Interviewer: The site on this zinc-binding dehydrogenase from Amycolatopsis acidicola is mostly helical, with greasy side chains lying among charged and polar ones. How does a nanobody cover the first kind while satisfying the second?

The target is MRAGQKVGIIGLGGLGQMGTRIAVLQGASVFVAEKKEQIWPLAKELGADGVAGDIAAFAGEQLDVIIDFAGFGTTTAAAIETVRDFGTVVQVGMGRLSAELPTGTLVFKQVTLVGSRSGTVGNIAAVYDLFATGDLTAKISPITFEEIPDALERLRKGDVDGRFVAVYP

The starting nanobody, numbered sequentially along its chain, is QVQLVESGGGLVQPGRSLRLSCAASGYTFSILWAAWYRQAPGKQRELVASIFFDGLTIYADSVKGRFTISRDNGKNTVYLQMNSLKPEDTAVYYCNVNGSDYWGQGTQVTVSS

Computed backbone of the complex, before any changes:
């Protein structure tokens, strides 16, 4: 599901820029949170529908997915508070390696929180795969992103389909 | 593993030009996004220019019209052509490709008046 999807992006580093541009080109409404106001015009040049200093500014938008490329823990917690009920938060950034999370909110809103590995040449392929699969909540898993290493084209064909599904349906 | 090597920096007078290169190796993916960043002493690293898979190029206001980012298809190399250099352009320049967590050593550009 791409067209009509509302996507929040936290952070406009390299992955955030790619994620924003890909989401826009696939027809999503895109809302960007970036603390550095100096680079807010970049969000508009990429085609974002809104930019603010904190993702919480977009609480009224009913964001379907928030992708946190910053990963400072506070950004992760803010994403859980902000995403719509039954929405998905994708954690990509690792600015902090651990964080306190609003677990009550997670439960009440039935938020899906999923990790995505970063730090490899496969990072852009992983971001692209997130948007190309269509159903982010049903198909995103940490194992899926770990399965996009340098030999990924051969591994992503159905030849290893049972291994991905064996972790979760 | 991705390796990034920046080169082409140096000491130049204001108004002169430099061409920076970024050689990327150790990976099997095409360059879908690349950017140049710079960091002056005592300042935060800032985005200078980026180039996207669909041909979009974006520049910081301070370098628009003077700098041009480009890439060579198939050579895994990114360039920054820097014209009309100013003392304010003095910094260490870094490239990044495909959002890699790995950063090279950078290349020093010094514009001395």
């Amino acid at each position: 599901m791409r067209a009509g999807q509302k996507v929040g992006i936290i952070g406009l580093g390299g992955l955030g820029q790619m994620g924003t541009r890909i989401a826009v080109l696939q027809g999503a409404s895109v809302f960007v949170a970036e603390k550095k106001e100096q680079i807010w015009p970049l969000a508009k040049e990429l085609g974002a529908d809104g930019v603010a200093g904190d993702i919480a500014a977009f609480a009224g938008e009913q964001l379907d997915v928030i992708i946190d490329f910053a990963g400072f823990g506070t950004t992760t917690a803010a994403a859980i508070e902000t995403v719509r009920d039954f929405g998905t938060v994708v954690q990509v950034g690792m600015g902090r390696l651990s964080a306190e999370l609003p677990t009550g909110t997670l439960v009440f809103k039935q938020v899906t929180l999923v990790g995505s590995r970063s730090g490899t040449v496969g990072n852009i392929a992983a971001v692209y795969d997130l948007f190309a699969t269509g159903d982010l909540t049903a198909k995103i898993s940490p194992i899926t992103f770990e399965e996009i290493p340098d030999a990924l084209e051969r591994l992503r064909k159905g030849d290893v389909d049972g291994r991905f599904v064996a972790v979760y349906p | 593993q991705v390796q990034l090597v920046e080169s082409g920096g140096g000491l130049v007078q204001p108004g002169r030009s430099l061409r920076l290169s970024c050689a990327a190796s150790g990976y099997t993916f095409s360059i879908l996004w690349a950017a140049w960043y710079r960091q002056a002493p005592g300042k935060q690293r800032e985005l200078v220019a980026s180039i996207f898979f669909d041909g979009l190029t974006i520049y910081a206001d301070s370098v628009k019209g003077r700098f041009t980012i480009s890439r060579d298809n198939g050579k895994n190399t990114v360039y920054l052509q820097m014209n009309s250099l100013k003392p304010e352009d003095t910094a260490v320049y870094y490239c990044n490709v495909n959002g890699s967590d790995y950063w090279g050593q950078g290349t020093q550009v010094t514009v001395s008046s």

Designer: Every structure and outcome here is a computed prediction, with no lab measurement behind it. Initially, binder W33 in CDR1 lies against target G14, Q17 and M18, while CDR2 reaches from target R21 across to L42, E45 and L46.

Interviewer: Binder F52, in CDR2, rests on target Q17, R21 and L46. Does F52L improve predicted affinity?

Designer: Yes, and it becomes the working design. Leucine keeps all three contacts, while neighbouring ones rearrange, with binder L47 reaching target L42. The smaller side chain may let the surfaces settle together.

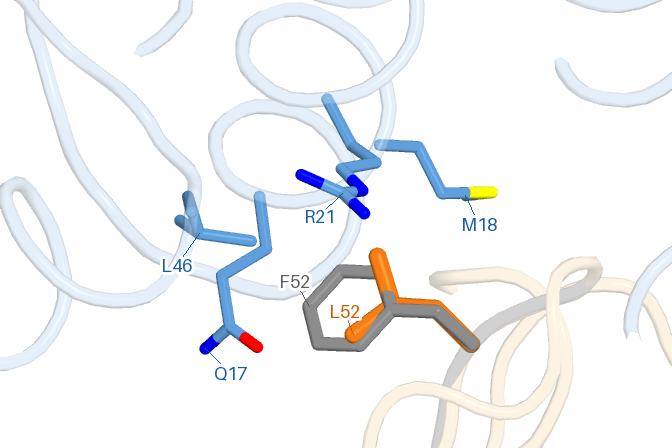
F52L beside target Q17, M18, R21 and L46, with the old side chain gray, the new one orange and target residues blue. These views use one predicted model apiece and draw its polar contacts as dashes; only those that persist from model to model count as bonds in the text.

Interviewer: Binder I58, also in CDR2, touches target L42 and L46. Does I58D damage the interface?

Designer: Yes, predicted binding suffers badly, and the mutant has no reliable pose. A carboxylate is probably costly against two leucines and near the target's acidic E45.

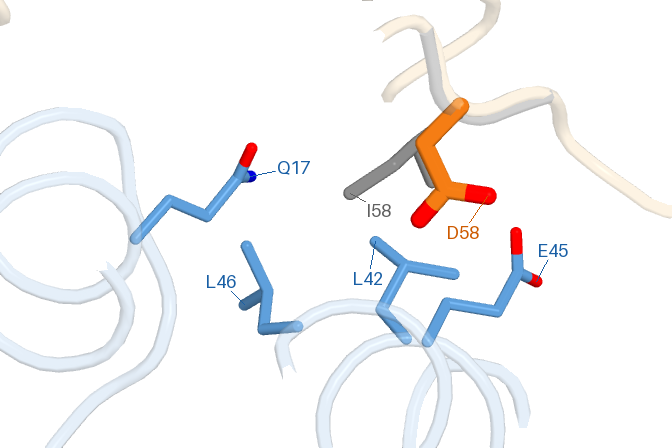
I58D overlaid on the earlier pose, near target L42, E45 and L46.

Interviewer: Binder F29 in CDR1 touches target I124, and G99 in CDR3 makes a backbone hydrogen bond to target N123. Would F29G+G99D help or hurt?

Designer: Help, by prediction, so both join the working design. The pose shifts, G29 has no stable contact, and D99 hydrogen-bonds to the backbone of target G14 and L15. Backbone amides near a helix's start often welcome a carboxylate, but either mutation could explain the gain.

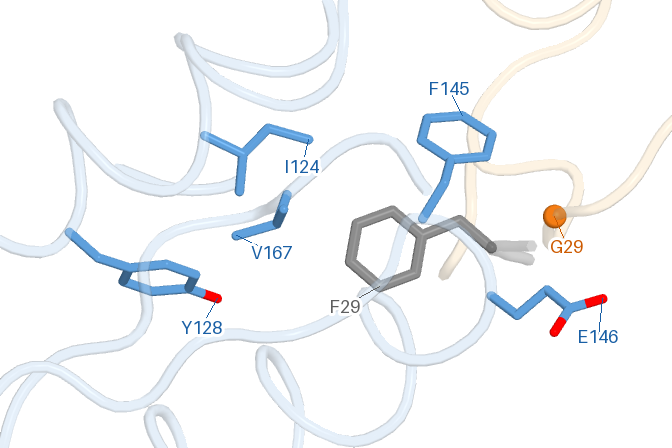
F29G, with target I124, Y128, F145 and E146.

Interviewer: In CDR1, S30 has no stable contact, while W33 covers target G14, Q17 and M18 and hydrogen-bonds to Q17. Does S30Y+W33F raise affinity?

Designer: No, predicted affinity is poorer. The pose moves and Y30 finds no partner. F33 keeps the packing but lacks the indole NH, so the lost hydrogen bond is a plausible cause, though not an isolated one.

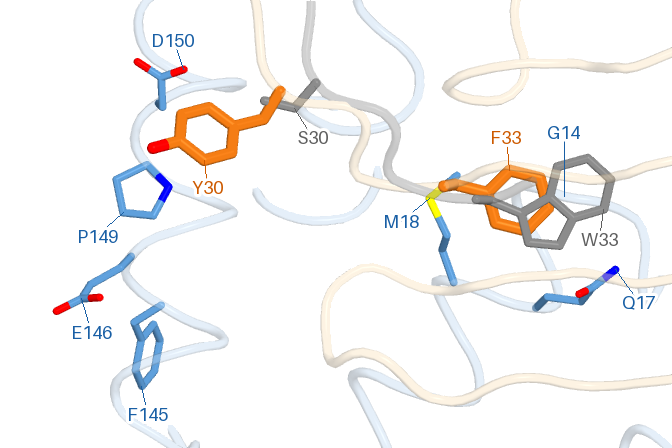
S30Y+W33F, with target G14, Q17, M18, F145 and P149.

Interviewer: Binder F53, in CDR2, lies across target R21, I22 and L25. Is F53V harmful?

Designer: Yes, binding likely suffers in the model. Valine makes no lasting contact, the pose shifts, and binder I58 leaves target E45. Valine seems too short to span this patch.

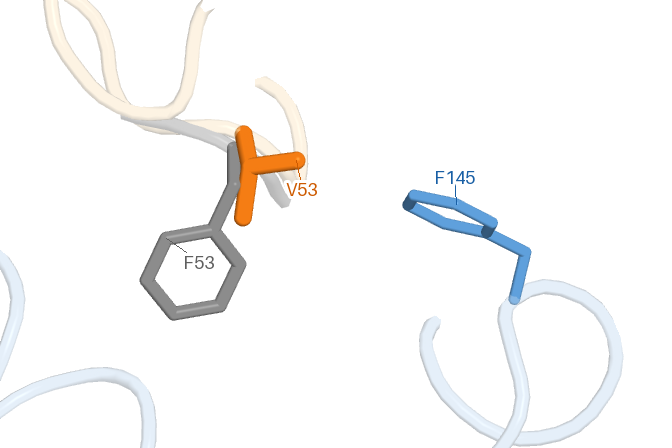
F53V, with target F145.

Interviewer: Binder S50, in CDR2, hydrogen-bonds to target Q17. Does S50V help or hurt?

Designer: Neither, really, in the prediction, so serine stays. Valine only grazes Q17, but in the shifted pose binder L52 reaches target M18, perhaps offsetting the lost bond.

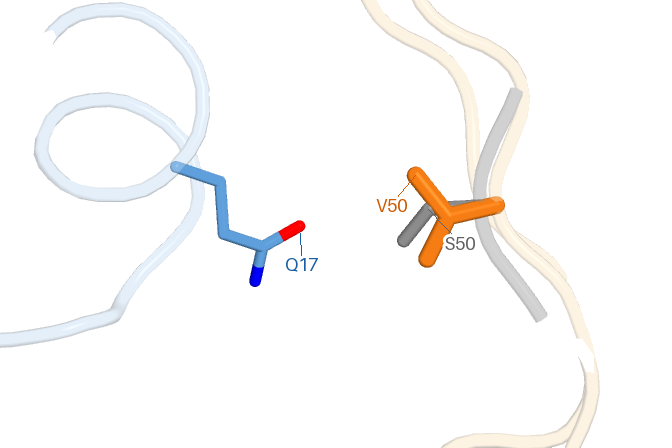
S50V beside target Q17.

Interviewer: Binder L32, in CDR1, brushes target M18 and I124. Does L32I give better affinity?

Designer: No, predicted affinity is about equal, and leucine stays. Isoleucine sits more firmly on both residues, yet that brings no evident advantage.

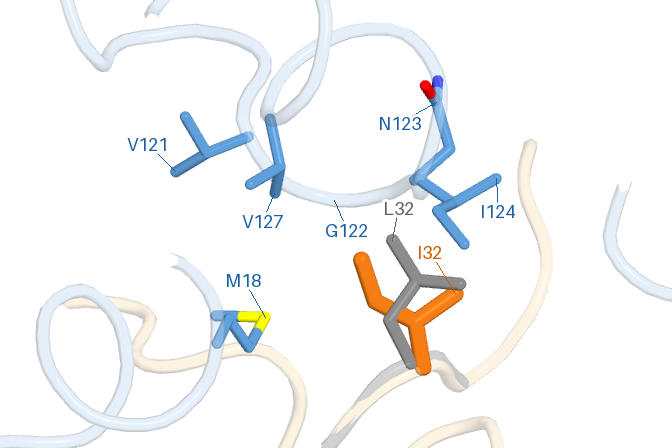
L32I, with target M18, V121 and I124.

Interviewer: Back to F53, on target R21, I22 and L25. Does F53L weaken the interface?

Designer: Yes, it is expected to. Leucine just skims I22, the pose moves, and binder I58 again loses target E45. With valine also falling short, the patch appears to need the ring's breadth and reach.

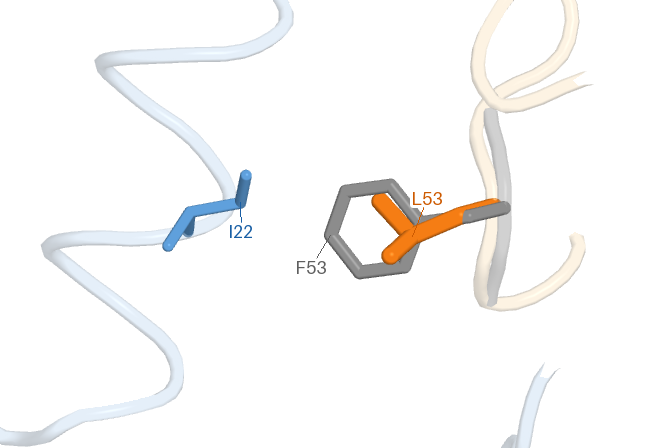
F53L beside target I22.

Interviewer: Binder D54, in CDR2, touches target R21 and L25 and forms a salt bridge with R21. What does D54A do to the interaction?

Designer: It hurts severely in the prediction, leaving no dependable pose. Alanine cannot pair with the arginine, which suggests that this charge pair anchors the loop.

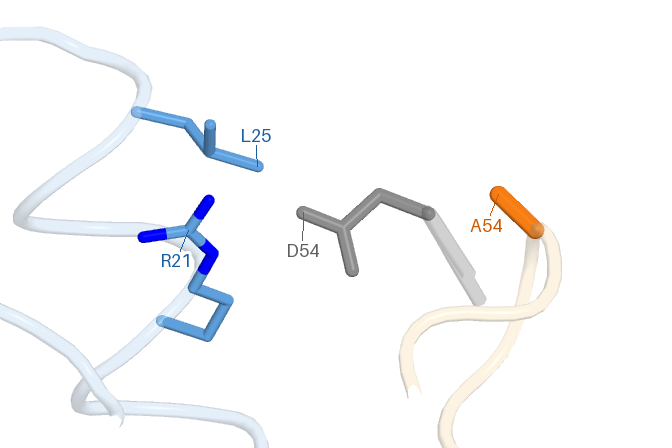
D54A, with target R21 and L25.

Interviewer: T28 in CDR1 has no settled contact, and S50 has its hydrogen bond to target Q17. Is affinity better with T28Y+S50D?

Designer: No, computed affinity drops. Y28 finds nothing to hold and D50 still bonds to Q17, but the pose shifts and binder D54 loses its packing against target R21. The added charge may disturb CDR2, though the tyrosine cannot be excluded.

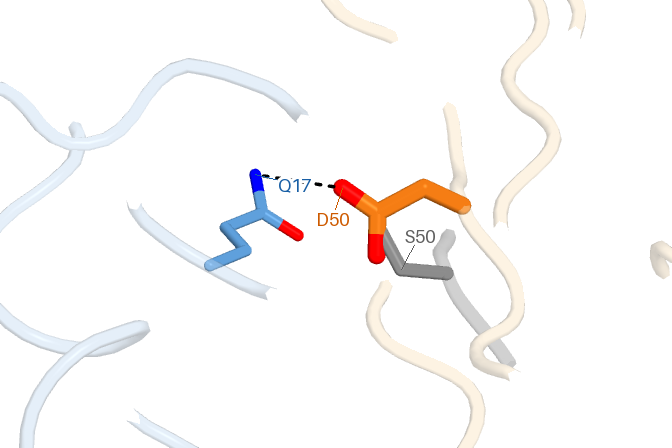
S50D beside target Q17.

Interviewer: Binder I58 currently touches target L42 and E45. Does I58L damage the interface?

Designer: No, it is predicted to benefit binding, and it enters the working design. Leucine keeps both contacts and adds target L46. Branching one carbon farther from the backbone probably fits it better between the target's leucines.

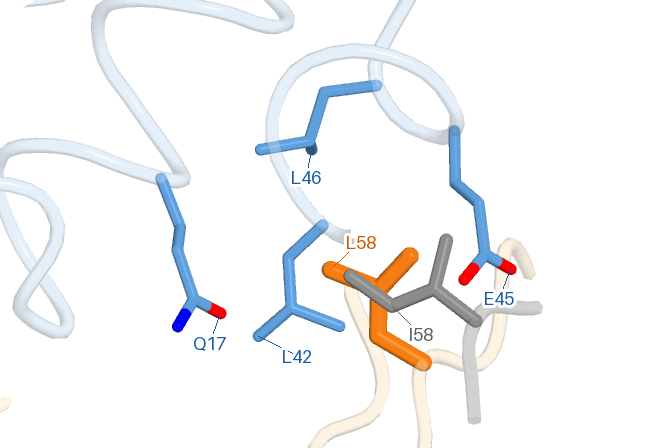
I58L, with target L42, E45 and L46.

Interviewer: Y59 in CDR2 lightly touches target L42 and E45, while D99 sits on target G14 and L15, bonded to the L15 backbone. Would Y59L+D99N help or hurt?

Designer: Hurt, according to the model. L59 grazes only L42, and N99 loses the hydrogen bond and most of the packing. That fits a need for the carboxylate, although losing the tyrosine may contribute.

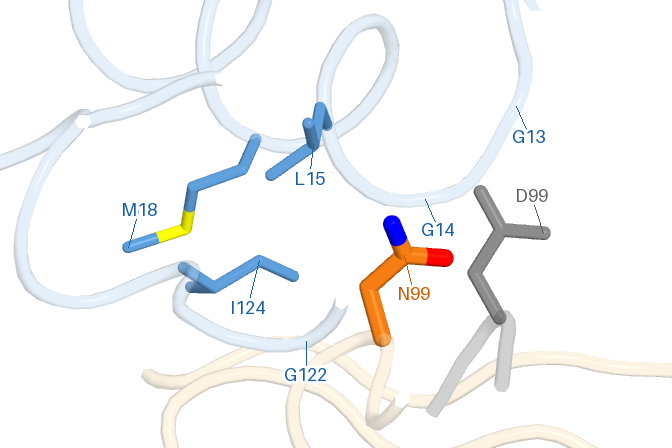
D99N, with target G14, L15 and G122.

Interviewer: Binder L58 covers target L42, E45 and L46, with Y59 brushing the first two. Does L58G+Y59R improve affinity?

Designer: No, predicted affinity is far poorer. R59 forms a salt bridge with target E45, but the binder's framework K64 loses its own. G58 hardly reaches the surface, and binder L52 leaves target Q17 and L46. Trading salt bridges probably cannot repay that lost packing.

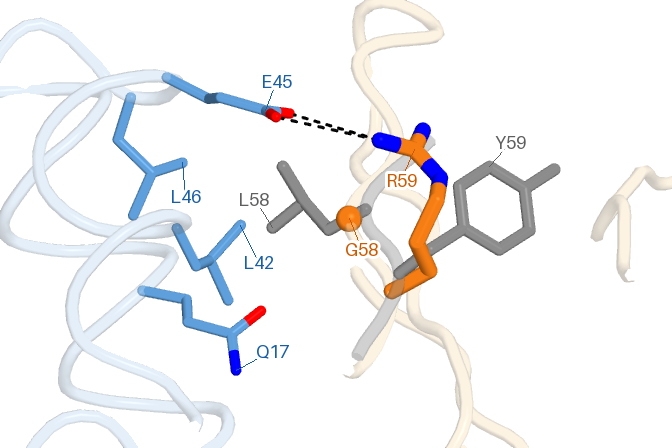
L58G+Y59R, with target L42, E45 and L46.

Interviewer: With L58 on those same three residues, does L58Y harm the interface?

Designer: Yes, modelled binding suffers. Tyrosine holds only target L42, the bridge from binder K64 to target E45 breaks, and binder L52 trades target Q17 for M18. The ring seems too bulky to sit where leucine does.

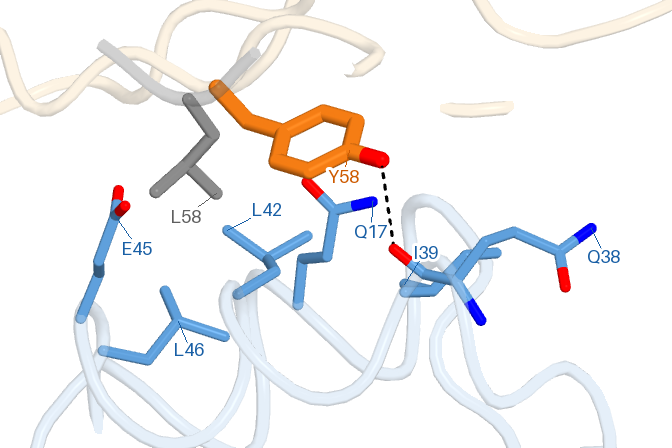
L58Y, with target Q17, L42, E45 and L46.

Interviewer: And does L58T, at that same spot, help or hurt?

Designer: It hurts greatly, by prediction. Threonine also holds only target L42, the K64 bridge goes, and binder L52 slips off target Q17 and L46. New contacts with target M18 and G14 do not compensate. A short, polar side chain likely leaves the leucines poorly covered.

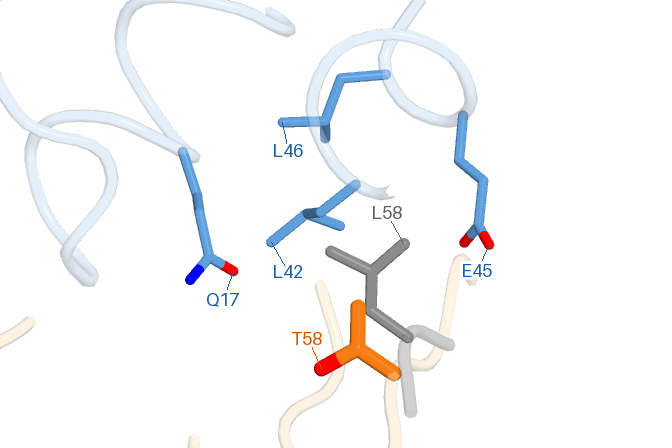
L58T, with target Q17, L42, E45 and L46.

Interviewer: Binder L32 now rests on target V121 and F145. Does L32V increase affinity?

Designer: No, computed affinity is about level, so leucine remains. Valine touches target P149 instead, and binder L58 loses target L42. Position 32 seems to tolerate different aliphatic shapes.

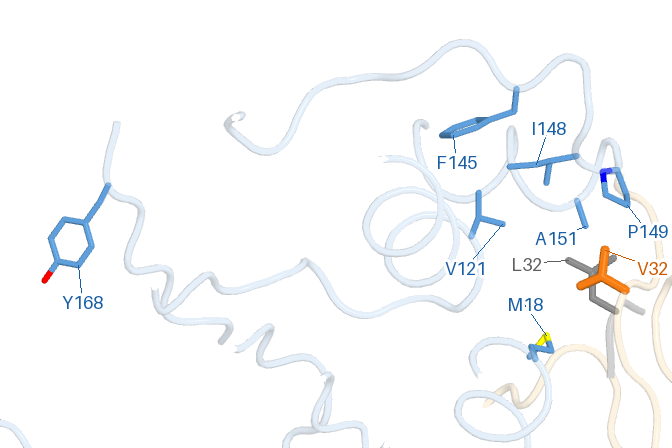
L32V, with target V121, F145 and P149.

Interviewer: Binder G29 grazes target F145, and T57 in CDR2 grazes target E45. Does G29V+T57R damage the interface?

Designer: No, predicted binding holds, and the working design is unchanged. The pose shifts and V29 meets target V121, while R57 forms no salt bridge with E45. Nearby opposite charges do not necessarily pair.

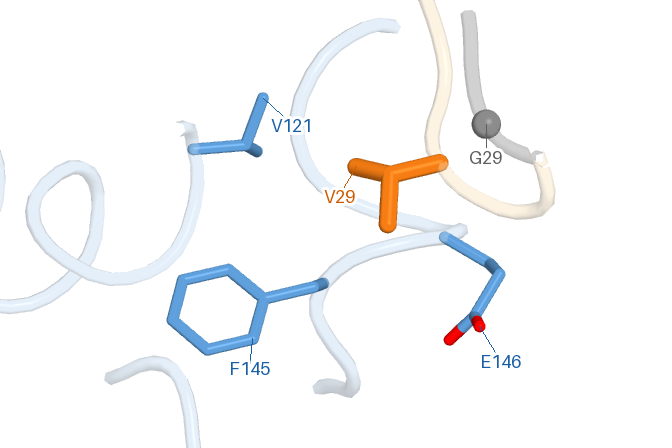
G29V, with target V121, F145 and E146.

Interviewer: I31 in CDR1 has no consistent contact, and L58 covers target L42, E45 and L46. Would I31F+L58V help or hurt?

Designer: Hurt, in the prediction. F31 gains no contact, and V58 keeps L42 and E45 but misses L46. Valine's shorter reach is the likelier cause, though the mutations come together.

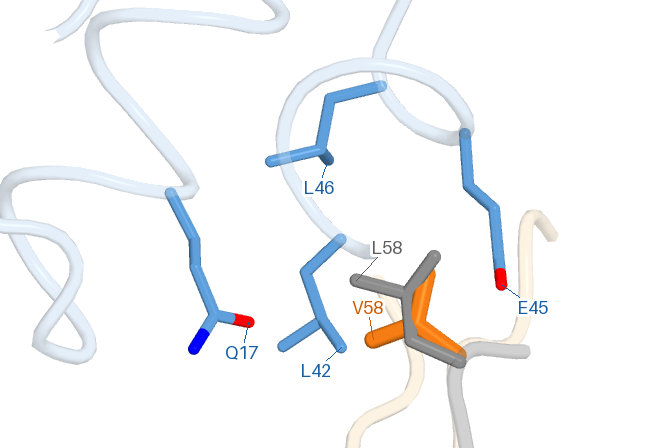
L58V, with target L42, E45 and L46.

Interviewer: Which design comes out best overall?

Designer: The one carrying F29G+F52L+I58L+G99D. It is predicted to be far better than the start, with a confidently modelled interface.

Its sequence is QVQLVESGGGLVQPGRSLRLSCAASGYTGSILWAAWYRQAPGKQRELVASILFDGLTLYADSVKGRFTISRDNGKNTVYLQMNSLKPEDTAVYYCNVNDSDYWGQGTQVTVSS

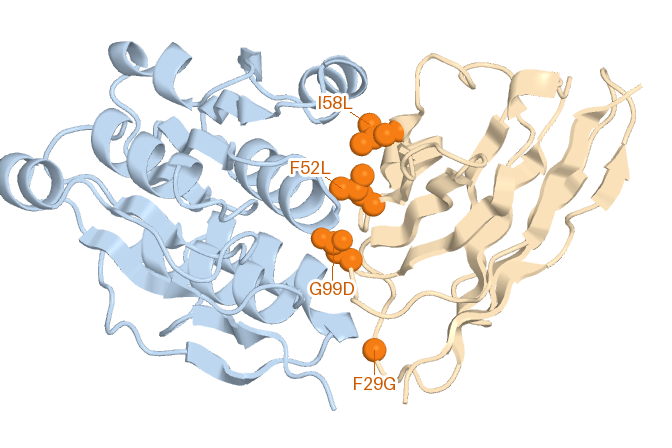
The final complex, with the target pale blue, the binder pale orange and side chains that differ from the start as orange spheres.

Interviewer: So what does this target want from a binder?

Designer: The predictions favor a closely fitted CDR2. They want leucine at binder 58 against target L42, E45 and L46, leucine at 52 on target Q17, R21 and L46, phenylalanine at 53 across target R21, I22 and L25, and aspartate at 54 paired with R21. With less certainty, since these change only alongside other mutations, they favor tryptophan at 33 bonding to target Q17 and aspartate at 99 meeting the target backbone at L15. Binder K64 adds a salt bridge to target E45, while positions 29 and 32 look more forgiving.

They argue against shrinking 53, removing the aspartate at 54, or making 58 short, polar, charged or aromatic. Aromatic rings added at binder 28, 30 or 31 find nothing steady to hold.